# Minibinder variants against a bacterial CRM domain-containing protein

The target is a bacterial CRM domain-containing protein.

Target sequence: MLVYEGYELINSKQRSKLRSFAHHIKPSIYIGKSGLTDGVYSSISESLDSQELIKVKFNENKDLKKKLISDSELKLSATVVGSIGNTVIIYKPNEDLVQRKYKI

Starting binder sequence: SLAEETFQIATRNLIRTQIRLALVNAALRRVRSRPSRRELRFLRRMVRKELRQRQRNFRRALRKYRASLAAEAAAQ

In silico complex, binder last:
């Protein structure tokens, strides 16, 4: 079996399914006026490692939202699966298939 | 098998993370502006943390895969 890119590719059907799961999730992280600090990125990373699928909510700063969307693969090794209003939905699956919380 | 697929994923992610660290280090040799270097150093810190996790996951996945092969052999 060929393995593409080193991180899992997530197709549009899988993204739609993850967005559906995310509908029932409360935001894990709220981004305030201090912005995307090192501490905030570390908190997001820890939430992804434990929860796999999270919402990050921004308090009225669309530039920070765009920055997080562009940074997710580079800084977090994660995939943005949706963006609604001031909320970004981010996914990072557990490498152990048995322990994955979401079946897509 | 799930153990084999998990091992393949862990191997790929480890290699990709090693490559990403090498690329960040190469970028740090070339980039001179202080704001850009600060962002690259933070990226390097995040990639190093991930590398440690990927190394642990790889070792665990390898052990589980080897155990699954041994169990298959014992069942024959």
């Amino acid at each position: 079996m060929l393995v593409y890119e080193g991180y899992e590719l997530i197709n549009s059907k899988q993204r739609s399914k993850l967005r559906s799961f995310a509908h029932h999730i409360k935001p894990s992280i709220y981004i305030g006026k201090s912005g995307l600090t090192d501490g905030v990125y570390s908190s997001i990373s820890e939430s992804l490692d434990s929860q796999e699928l999270i919402k990050v909510k921004f308090n009225e700063n669309k530039d920070l939202k765009k920055k997080l969307i562009s940074d997710s693969e580079l800084k977090l090794s994660a995939t943005v699966v949706g963006s609604i209003g001031n909320t970004v939905i981010i996914y990072k699956p557990n490498e152990d298939l048995v322990q994955r919380k979401y079946k897509i | 098998s799930l153990a084999e697929e998990t091992f393949q994923i862990a191997t790929r992610n480890l290699i990709r993370t090693q490559i990403r660290l090498a690329l960040v280090n190469a970028a740090l040799r070339r980039v001179r502006s202080r704001p850009s270097r600060r962002e690259l150093r933070f990226l390097r810190r995040m990639v190093r943390k991930e590398l440690r996790q990927r190394q642990r996951n790889f070792r665990r996945a390898l052990r589980k895969y080897r155990a699954s092969l041994a169990a298959e052999a014992a069942a024959q």

All structures here, and all judgments of whether binding rises, falls or holds, are computed rather than measured.

## The binder's first helix and the contacts with target Lys75

Q: Binder Asn13 rests against target Glu95 and hydrogen-bonds to it. Does p.Asn13Tyr improve predicted binding over the starting design?

A: No, it makes predicted binding worse. Tyr13 touches target Tyr7 and Glu95, but the hydrogen bond is gone. Binder Thr6 also loses its hold on target Asp96 and Leu97, and binder Lys64 its salt bridge to Asp96. The bulky ring may nudge this target loop away. The starting design remains the current lead.

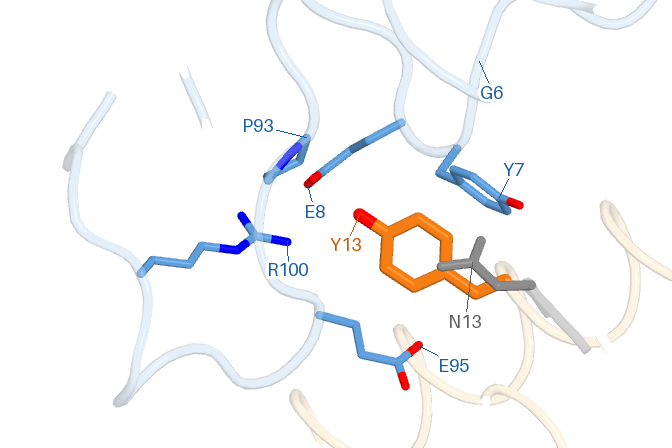
The p.Asn13Tyr site, with the old side chain gray, the new one orange, and target residues including Tyr7 and Glu95 blue. Dashes in these pictures mark polar contacts in a single prediction; the text goes by what most predictions agree on, which may be fewer bonds.

Q: Binder Arg12 touches target Gly6, and binder Glu39 forms a salt bridge with target Lys75. Is it true that p.Arg12Lys with p.Glu39Val would leave predicted binding unaffected?

A: No, predicted binding drops sharply, and no reliable bound arrangement emerges. Valine cannot pair with a lysine's charge, which may contribute, but the effects of the two mutations cannot be separated.

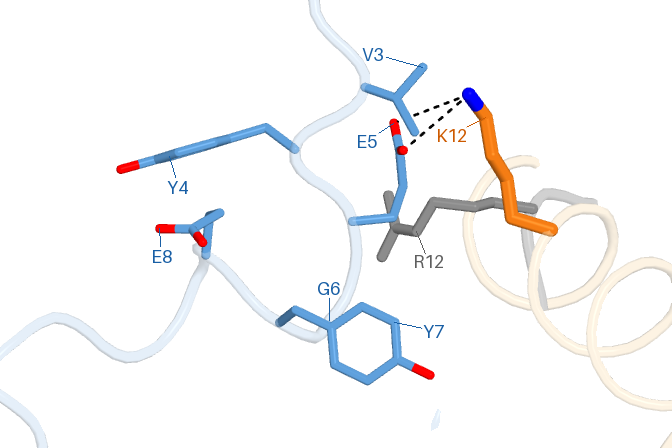
The p.Arg12Lys site beside target Tyr4, Gly6 and Tyr7.

Q: Binder Leu2 lies against target Leu97 and Val98, and binder Ile9 against target Glu95 and Leu97. Is a variant with p.Leu2Lys and p.Ile9Leu expected to gain or lose affinity?

A: It is expected to lose affinity. Lys2 only grazes the same partners, and Leu9 keeps Glu95 but loses Leu97. New hydrogen bonds from binder Arg16 and Thr17 to target Tyr7 apparently fail to offset the thinner hydrophobic cover on Leu97. Either mutation could be responsible.

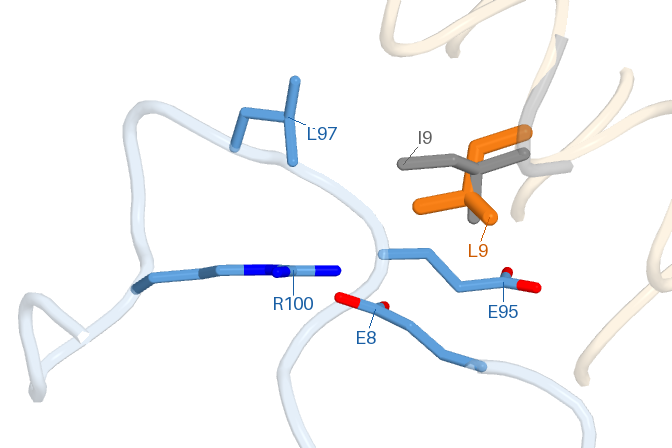
The p.Ile9Leu site with target Glu95 and Leu97.

Q: Binder Leu43 leans on target Lys75. Which direction does predicted binding move with p.Leu43Lys?

A: Steeply downward, with the binder's placement left uncertain. Leucine can lie along the hydrocarbon stem of a lysine, whereas a second lysine probably brings charge repulsion.

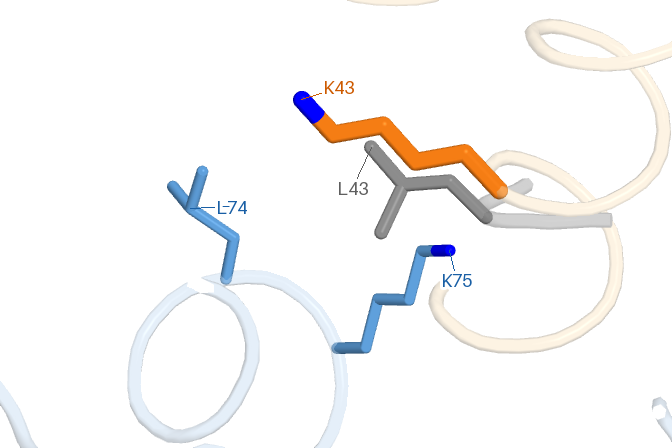
The p.Leu43Lys site with target Leu74 and Lys75.

Q: Binder Ile9 contacts target Glu95 and Leu97. Is the p.Ile9Tyr variant predicted to be a stronger binder than the current lead?

A: No, it is predicted to be weaker. Tyr9 retains Glu95 but misses Leu97, just as leucine does here. Isoleucine's compact, branched shape may be what lets it meet both.

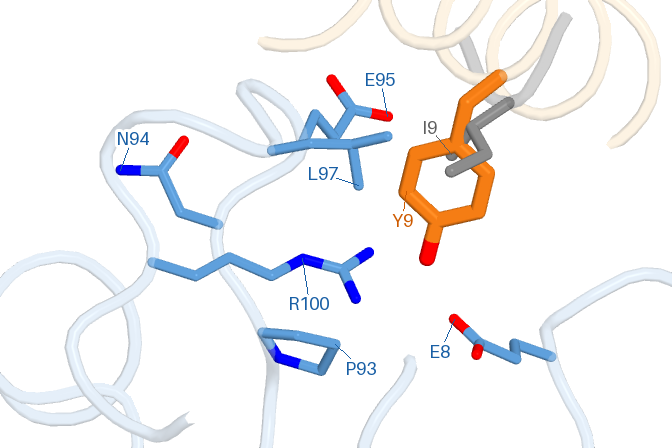
The p.Ile9Tyr site with target Glu95, Leu97 and Arg100.

Q: Binder Gln8 has no consistent contact with the target. Does p.Gln8Arg improve predicted binding?

A: No, the prediction is roughly neutral. Arg8 finds no lasting partner either, which probably explains why the added charge matters little. The current lead keeps Gln8.

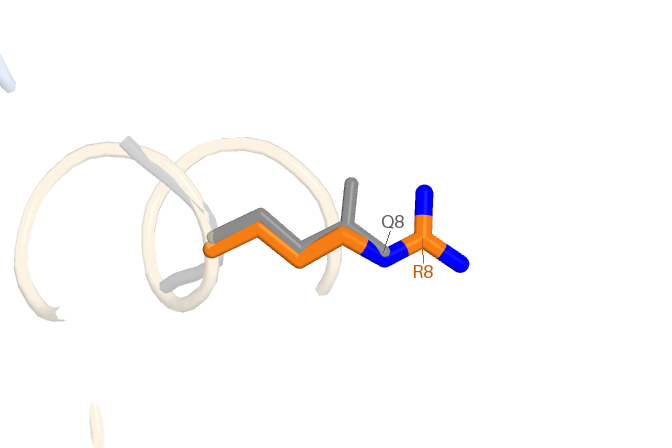
The p.Gln8Arg site, with no target residue near enough to draw.

## Around target Glu95, Tyr7 and Tyr41

Q: Binder Arg54, on the second helix, lies against target Glu95 and forms a salt bridge with it, close to the like charge of target Lys92. Is it true that p.Arg54Ala would leave predicted binding unaffected?

A: No, predicted binding falls a long way, and the complex cannot be modelled with confidence. Losing the salt bridge and packing likely costs much more than is saved by removing a positive charge near Lys92.

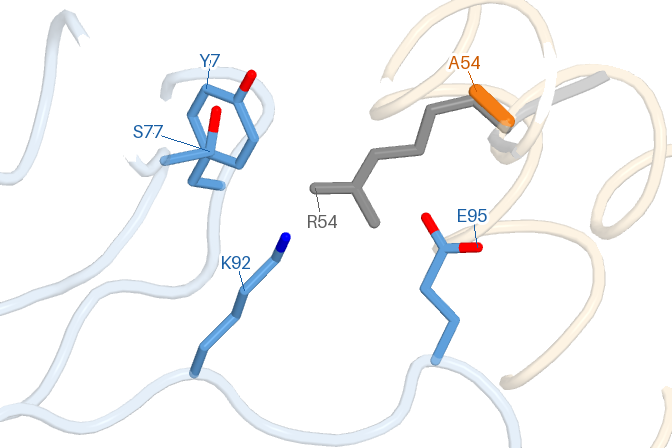
The p.Arg54Ala variant laid onto the earlier design's pose, with target Lys92 and Glu95.

Q: Binder Arg16 sits against target Gly6 and Tyr7. Which direction does predicted binding move with p.Arg16Tyr?

A: Upward. Tyr16 nestles against target Tyr4 and Tyr7, suggesting that this aromatic patch prefers an uncharged packing surface to arginine. This variant becomes the current lead.

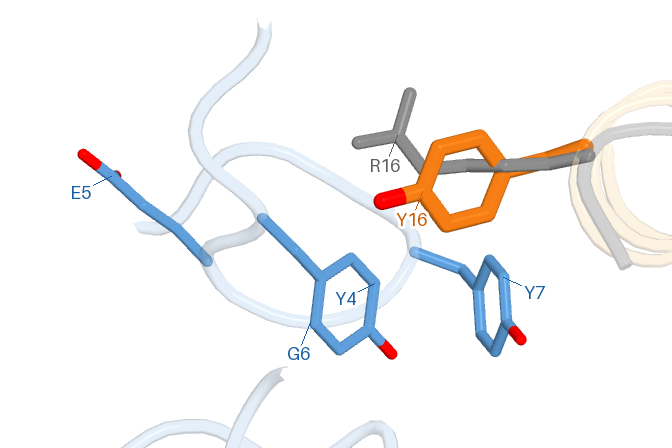
The p.Arg16Tyr site with target Tyr4, Gly6 and Tyr7.

Q: Binder Phe42 rests on target Asp38 and Tyr41. Is the p.Phe42Glu variant modelled as a stronger binder than the current lead?

A: No, it is modelled as far weaker. Glu42 loses Tyr41 and sits against Asp38, negative beside negative. Binder Met46 gains contact with target Lys75, while binder Leu43 loses target Leu74. Trading aromatic packing for repulsion is the likely cause.

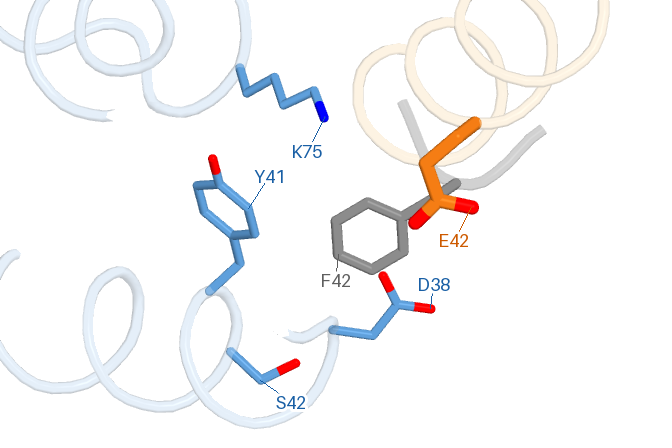
The p.Phe42Glu site with target Asp38 and Tyr41.

Q: In the current lead, binder Glu5 touches target Leu97, and binder Leu43 touches target Leu74 and Lys75. Does p.Glu5Gln with p.Leu43Tyr improve predicted binding?

A: No, the pair makes predicted binding worse. Both new residues keep the same partners, so the contacts neither explain the loss nor single out a mutation.

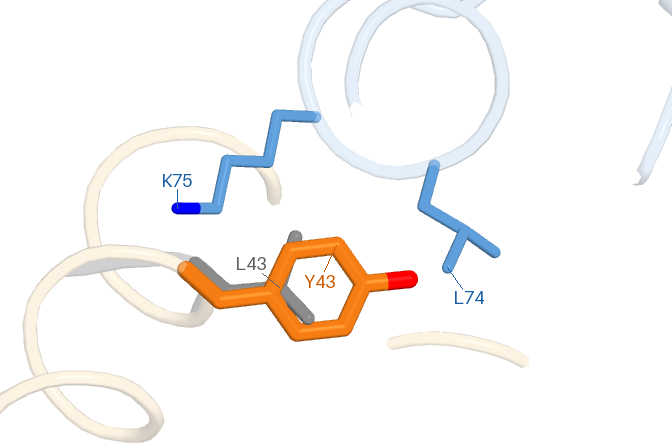
The p.Leu43Tyr site with target Leu74 and Lys75.

Q: Binder Ile9 meets target Glu95 and Leu97, while binder Phe42 meets target Asp38 and Tyr41. Is it true that p.Ile9Asn with p.Phe42Tyr would leave predicted binding unaffected?

A: No, predicted binding drops greatly, leaving no dependable structure to inspect. Both mutations add polarity at packing positions, which may be costly to bury, though their separate contributions are unknown.

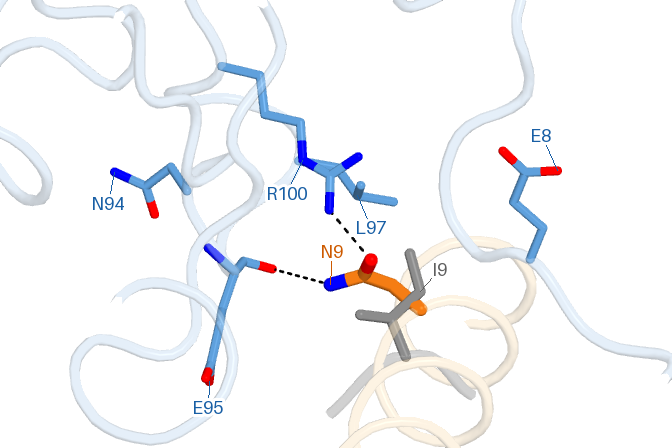
The p.Ile9Asn site with target Glu95 and Leu97.

## The binder's second helix

Q: Binder Met46 brushes target Tyr41, Ser42, Ser45, Lys75 and Leu76. Binder Glu50 lies against target Tyr7 and hydrogen-bonds to it and to target Ser77. Is a variant with p.Met46Glu and p.Glu50Tyr expected to gain or lose affinity?

A: It is expected to lose a great deal, and the binder has no convincing placement. Tyrosine may be too bulky for the hydrogen-bonding site at position 50, or a charge at position 46 may be poorly tolerated.

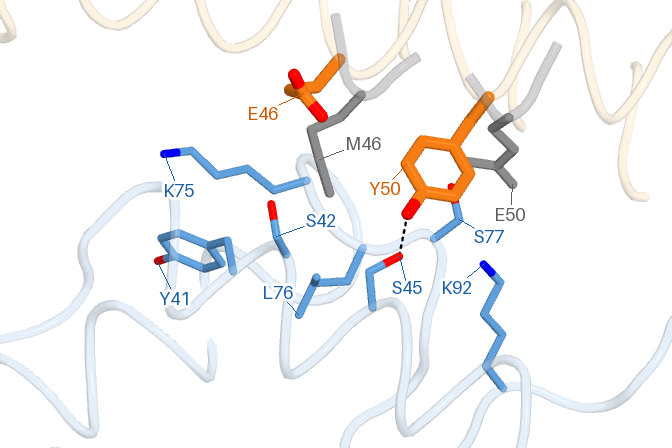
The p.Glu50Tyr and p.Met46Glu sites with target Tyr41, Lys75, Ser77 and Lys92.

Q: Binder Phe42 covers target Asp38 and Tyr41, and binder Arg54 pairs with target Glu95 near target Lys92. Which direction does predicted binding move with p.Phe42Lys and p.Arg54Lys?

A: Far downward, with no trustworthy model of the complex. Both lysines could in principle pair with acidic neighbors, so suitable charge alone seems insufficient. The loss could reflect the missing aromatic ring, the missing guanidinium group of arginine, or both.

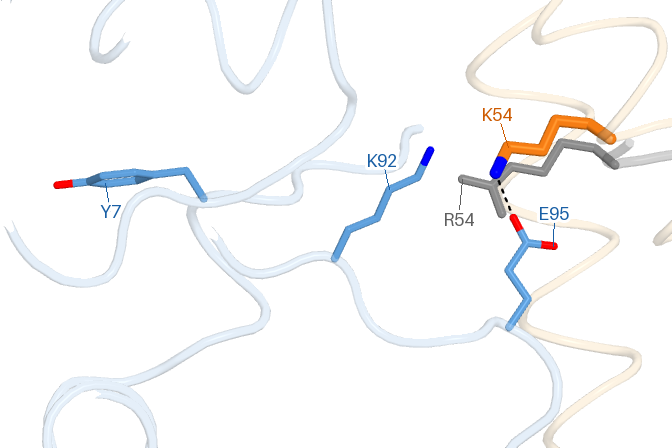
The p.Arg54Lys site with target Tyr7, Lys92 and Glu95.

Q: Binder Arg54 offers target Glu95 both packing and an opposite charge. Is the p.Arg54Met variant predicted to be a stronger binder than the current lead?

A: No, it is predicted to be much weaker, and its bound position is unresolved. Methionine keeps much of arginine's length yet suffers a large loss, as alanine does, which points to the charged tip as the important feature.

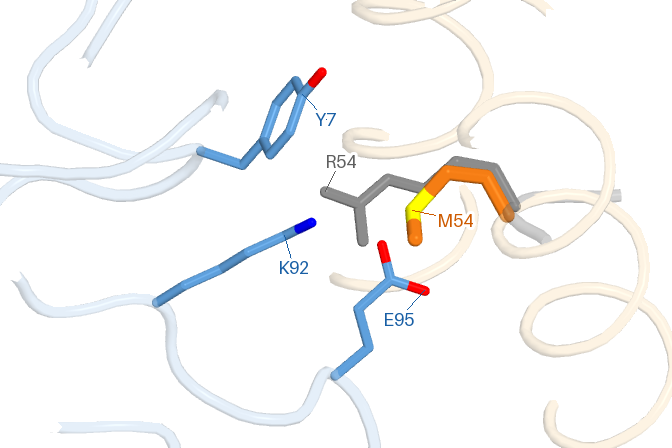
The p.Arg54Met variant laid onto the earlier design's pose, with target Tyr7, Lys92 and Glu95.

Q: Binder Asn57 hydrogen-bonds to target Glu95. Does p.Asn57Lys improve predicted binding?

A: No, it makes predicted binding far worse. Lys57 touches Glu95 but forms neither a hydrogen bond nor a salt bridge. The short amide probably places its hydrogen-bond donor where the longer lysine cannot.

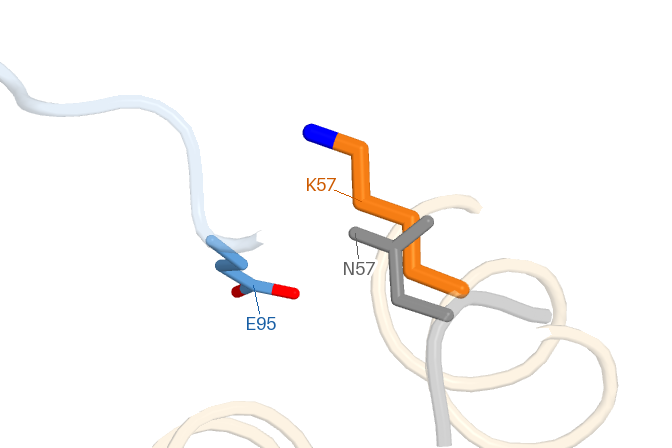
The p.Asn57Lys site with target Glu95.

Q: Binder Glu50 hydrogen-bonds to target Tyr7 and Ser77, and binder Lys64 forms a salt bridge with target Asp96. Is it true that p.Glu50Arg with p.Lys64Gln would leave predicted binding unaffected?

A: No, predicted binding plunges, and the binder cannot be placed reliably. Arg50 would bring positive charge near target Lys92, while Gln64 would give up the salt bridge. Either could contribute.

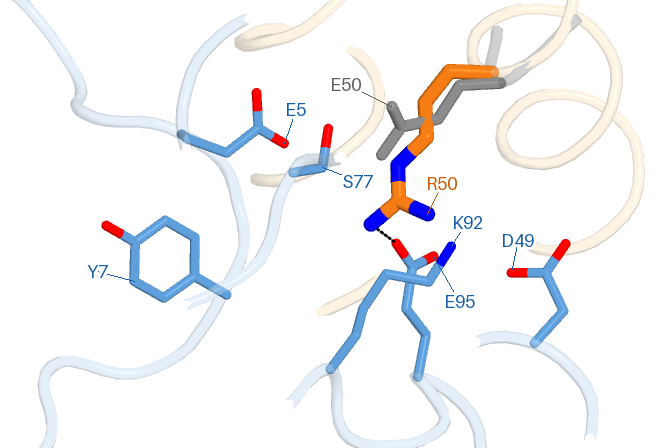
The p.Glu50Arg site with target Tyr7, Ser77 and Lys92.

## Around target Tyr4, Leu74 and Ser77

Q: Binder Arg20 hydrogen-bonds to target Tyr7, Ser77 and the backbone of Leu74. Is the p.Arg20Lys variant expected to gain or lose affinity?

A: It is expected to gain affinity. Lys20 gives up the Tyr7 bond, lies against target Tyr4 and Leu74, and hydrogen-bonds to target Ser77 and the backbones of Glu73 and Leu74. Binder Arg45 also gains a salt bridge with target Asp38. Lysine's compact tip may fit better among the carbonyl oxygens near the end of this target helix. The current lead now carries p.Arg16Tyr and p.Arg20Lys.

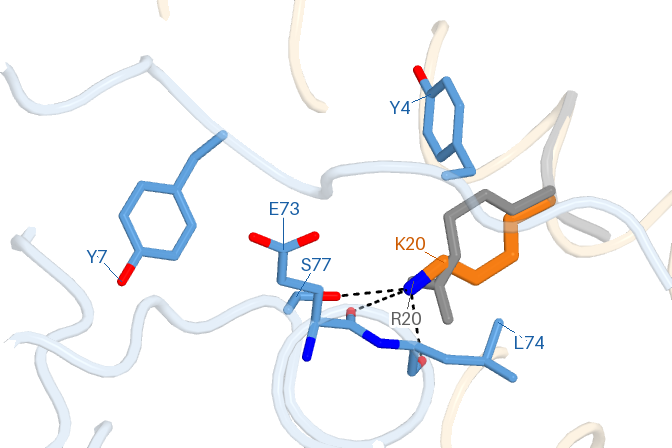
The p.Arg20Lys site with target Tyr4, Glu73, Leu74 and Ser77.

Q: In the current lead, binder Tyr16 touches target Tyr4, and binder Glu50 hydrogen-bonds to target Ser77. Is a variant with p.Tyr16Ile and p.Glu50Asp predicted to be a stronger binder?

A: Yes, it is predicted to be stronger. Ile16 rests on target Tyr7 instead, and Asp50 keeps the Ser77 bond while adding a salt bridge to target Lys92. Binder Thr17 gains a hydrogen bond to Tyr7, though salt bridges from binder Arg45 to target Asp38 and binder Lys49 to target Glu46 disappear. The smaller side chains may allow a snugger fit, but neither can be credited alone. Both are carried forward.

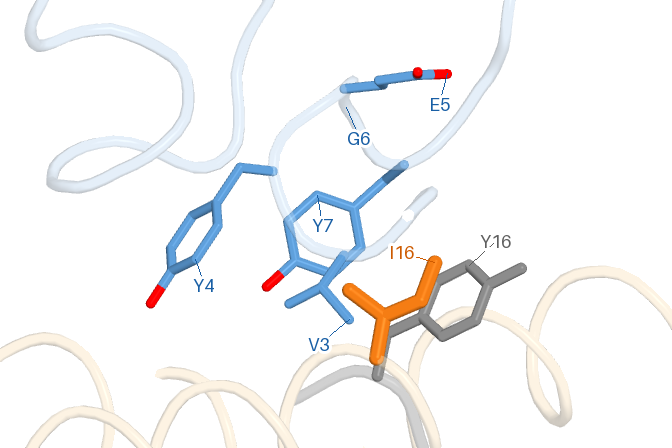
The p.Tyr16Ile site with target Tyr4 and Tyr7.

## The whole interface

The best design overall differs from the start by p.Arg16Ile, p.Arg20Lys and p.Glu50Asp. It is predicted to bind far better than the start, with a confidently modelled interface.

Final binder sequence: SLAEETFQIATRNLIITQIKLALVNAALRRVRSRPSRRELRFLRRMVRKDLRQRQRNFRRALRKYRASLAAEAAAQ

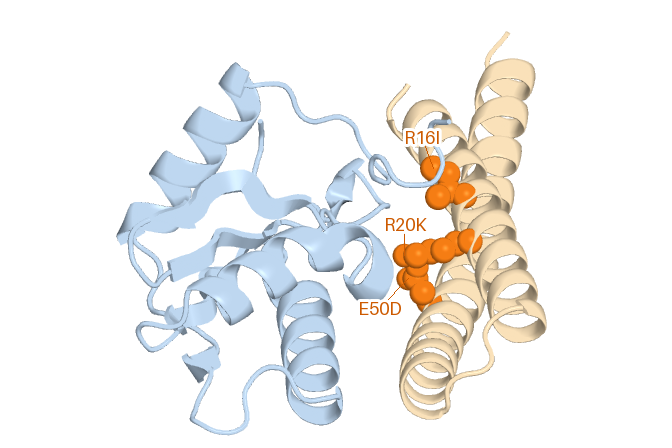
The whole final complex, with the target pale blue, the binder pale orange, and side chains that differ from the start as orange spheres.

Around target Glu95, the predictions favor precisely placed polar groups: binder Asn13, Arg54 and Asn57, each of which is costly to replace with the alternatives tried. Nearby, binder Leu2, Glu5 and Ile9 cover target Leu97, Thr6 bonds to its backbone, and Lys64 pairs with target Asp96.

In the middle of the interface, they favor an uncharged packing residue at binder position 16 against the target's tyrosines, and lysine at 20 for the target's Glu73 and Leu74 backbone. An acid at binder position 50 suits target Ser77 and Lys92, although aspartate is tested only alongside Ile16. At the far end, they favor hydrophobic side chains, with binder Phe42 on target Tyr41 and binder Leu43 on target Leu74 and Lys75.

On the binder, the predictions argue against charges at 42 or 43 that match their target neighbors, tyrosine at 9 or 13, and a neutral residue at 54. They also discourage trading a well-placed hydrogen bond, such as that of binder Asn57, for a charge that merely looks complementary.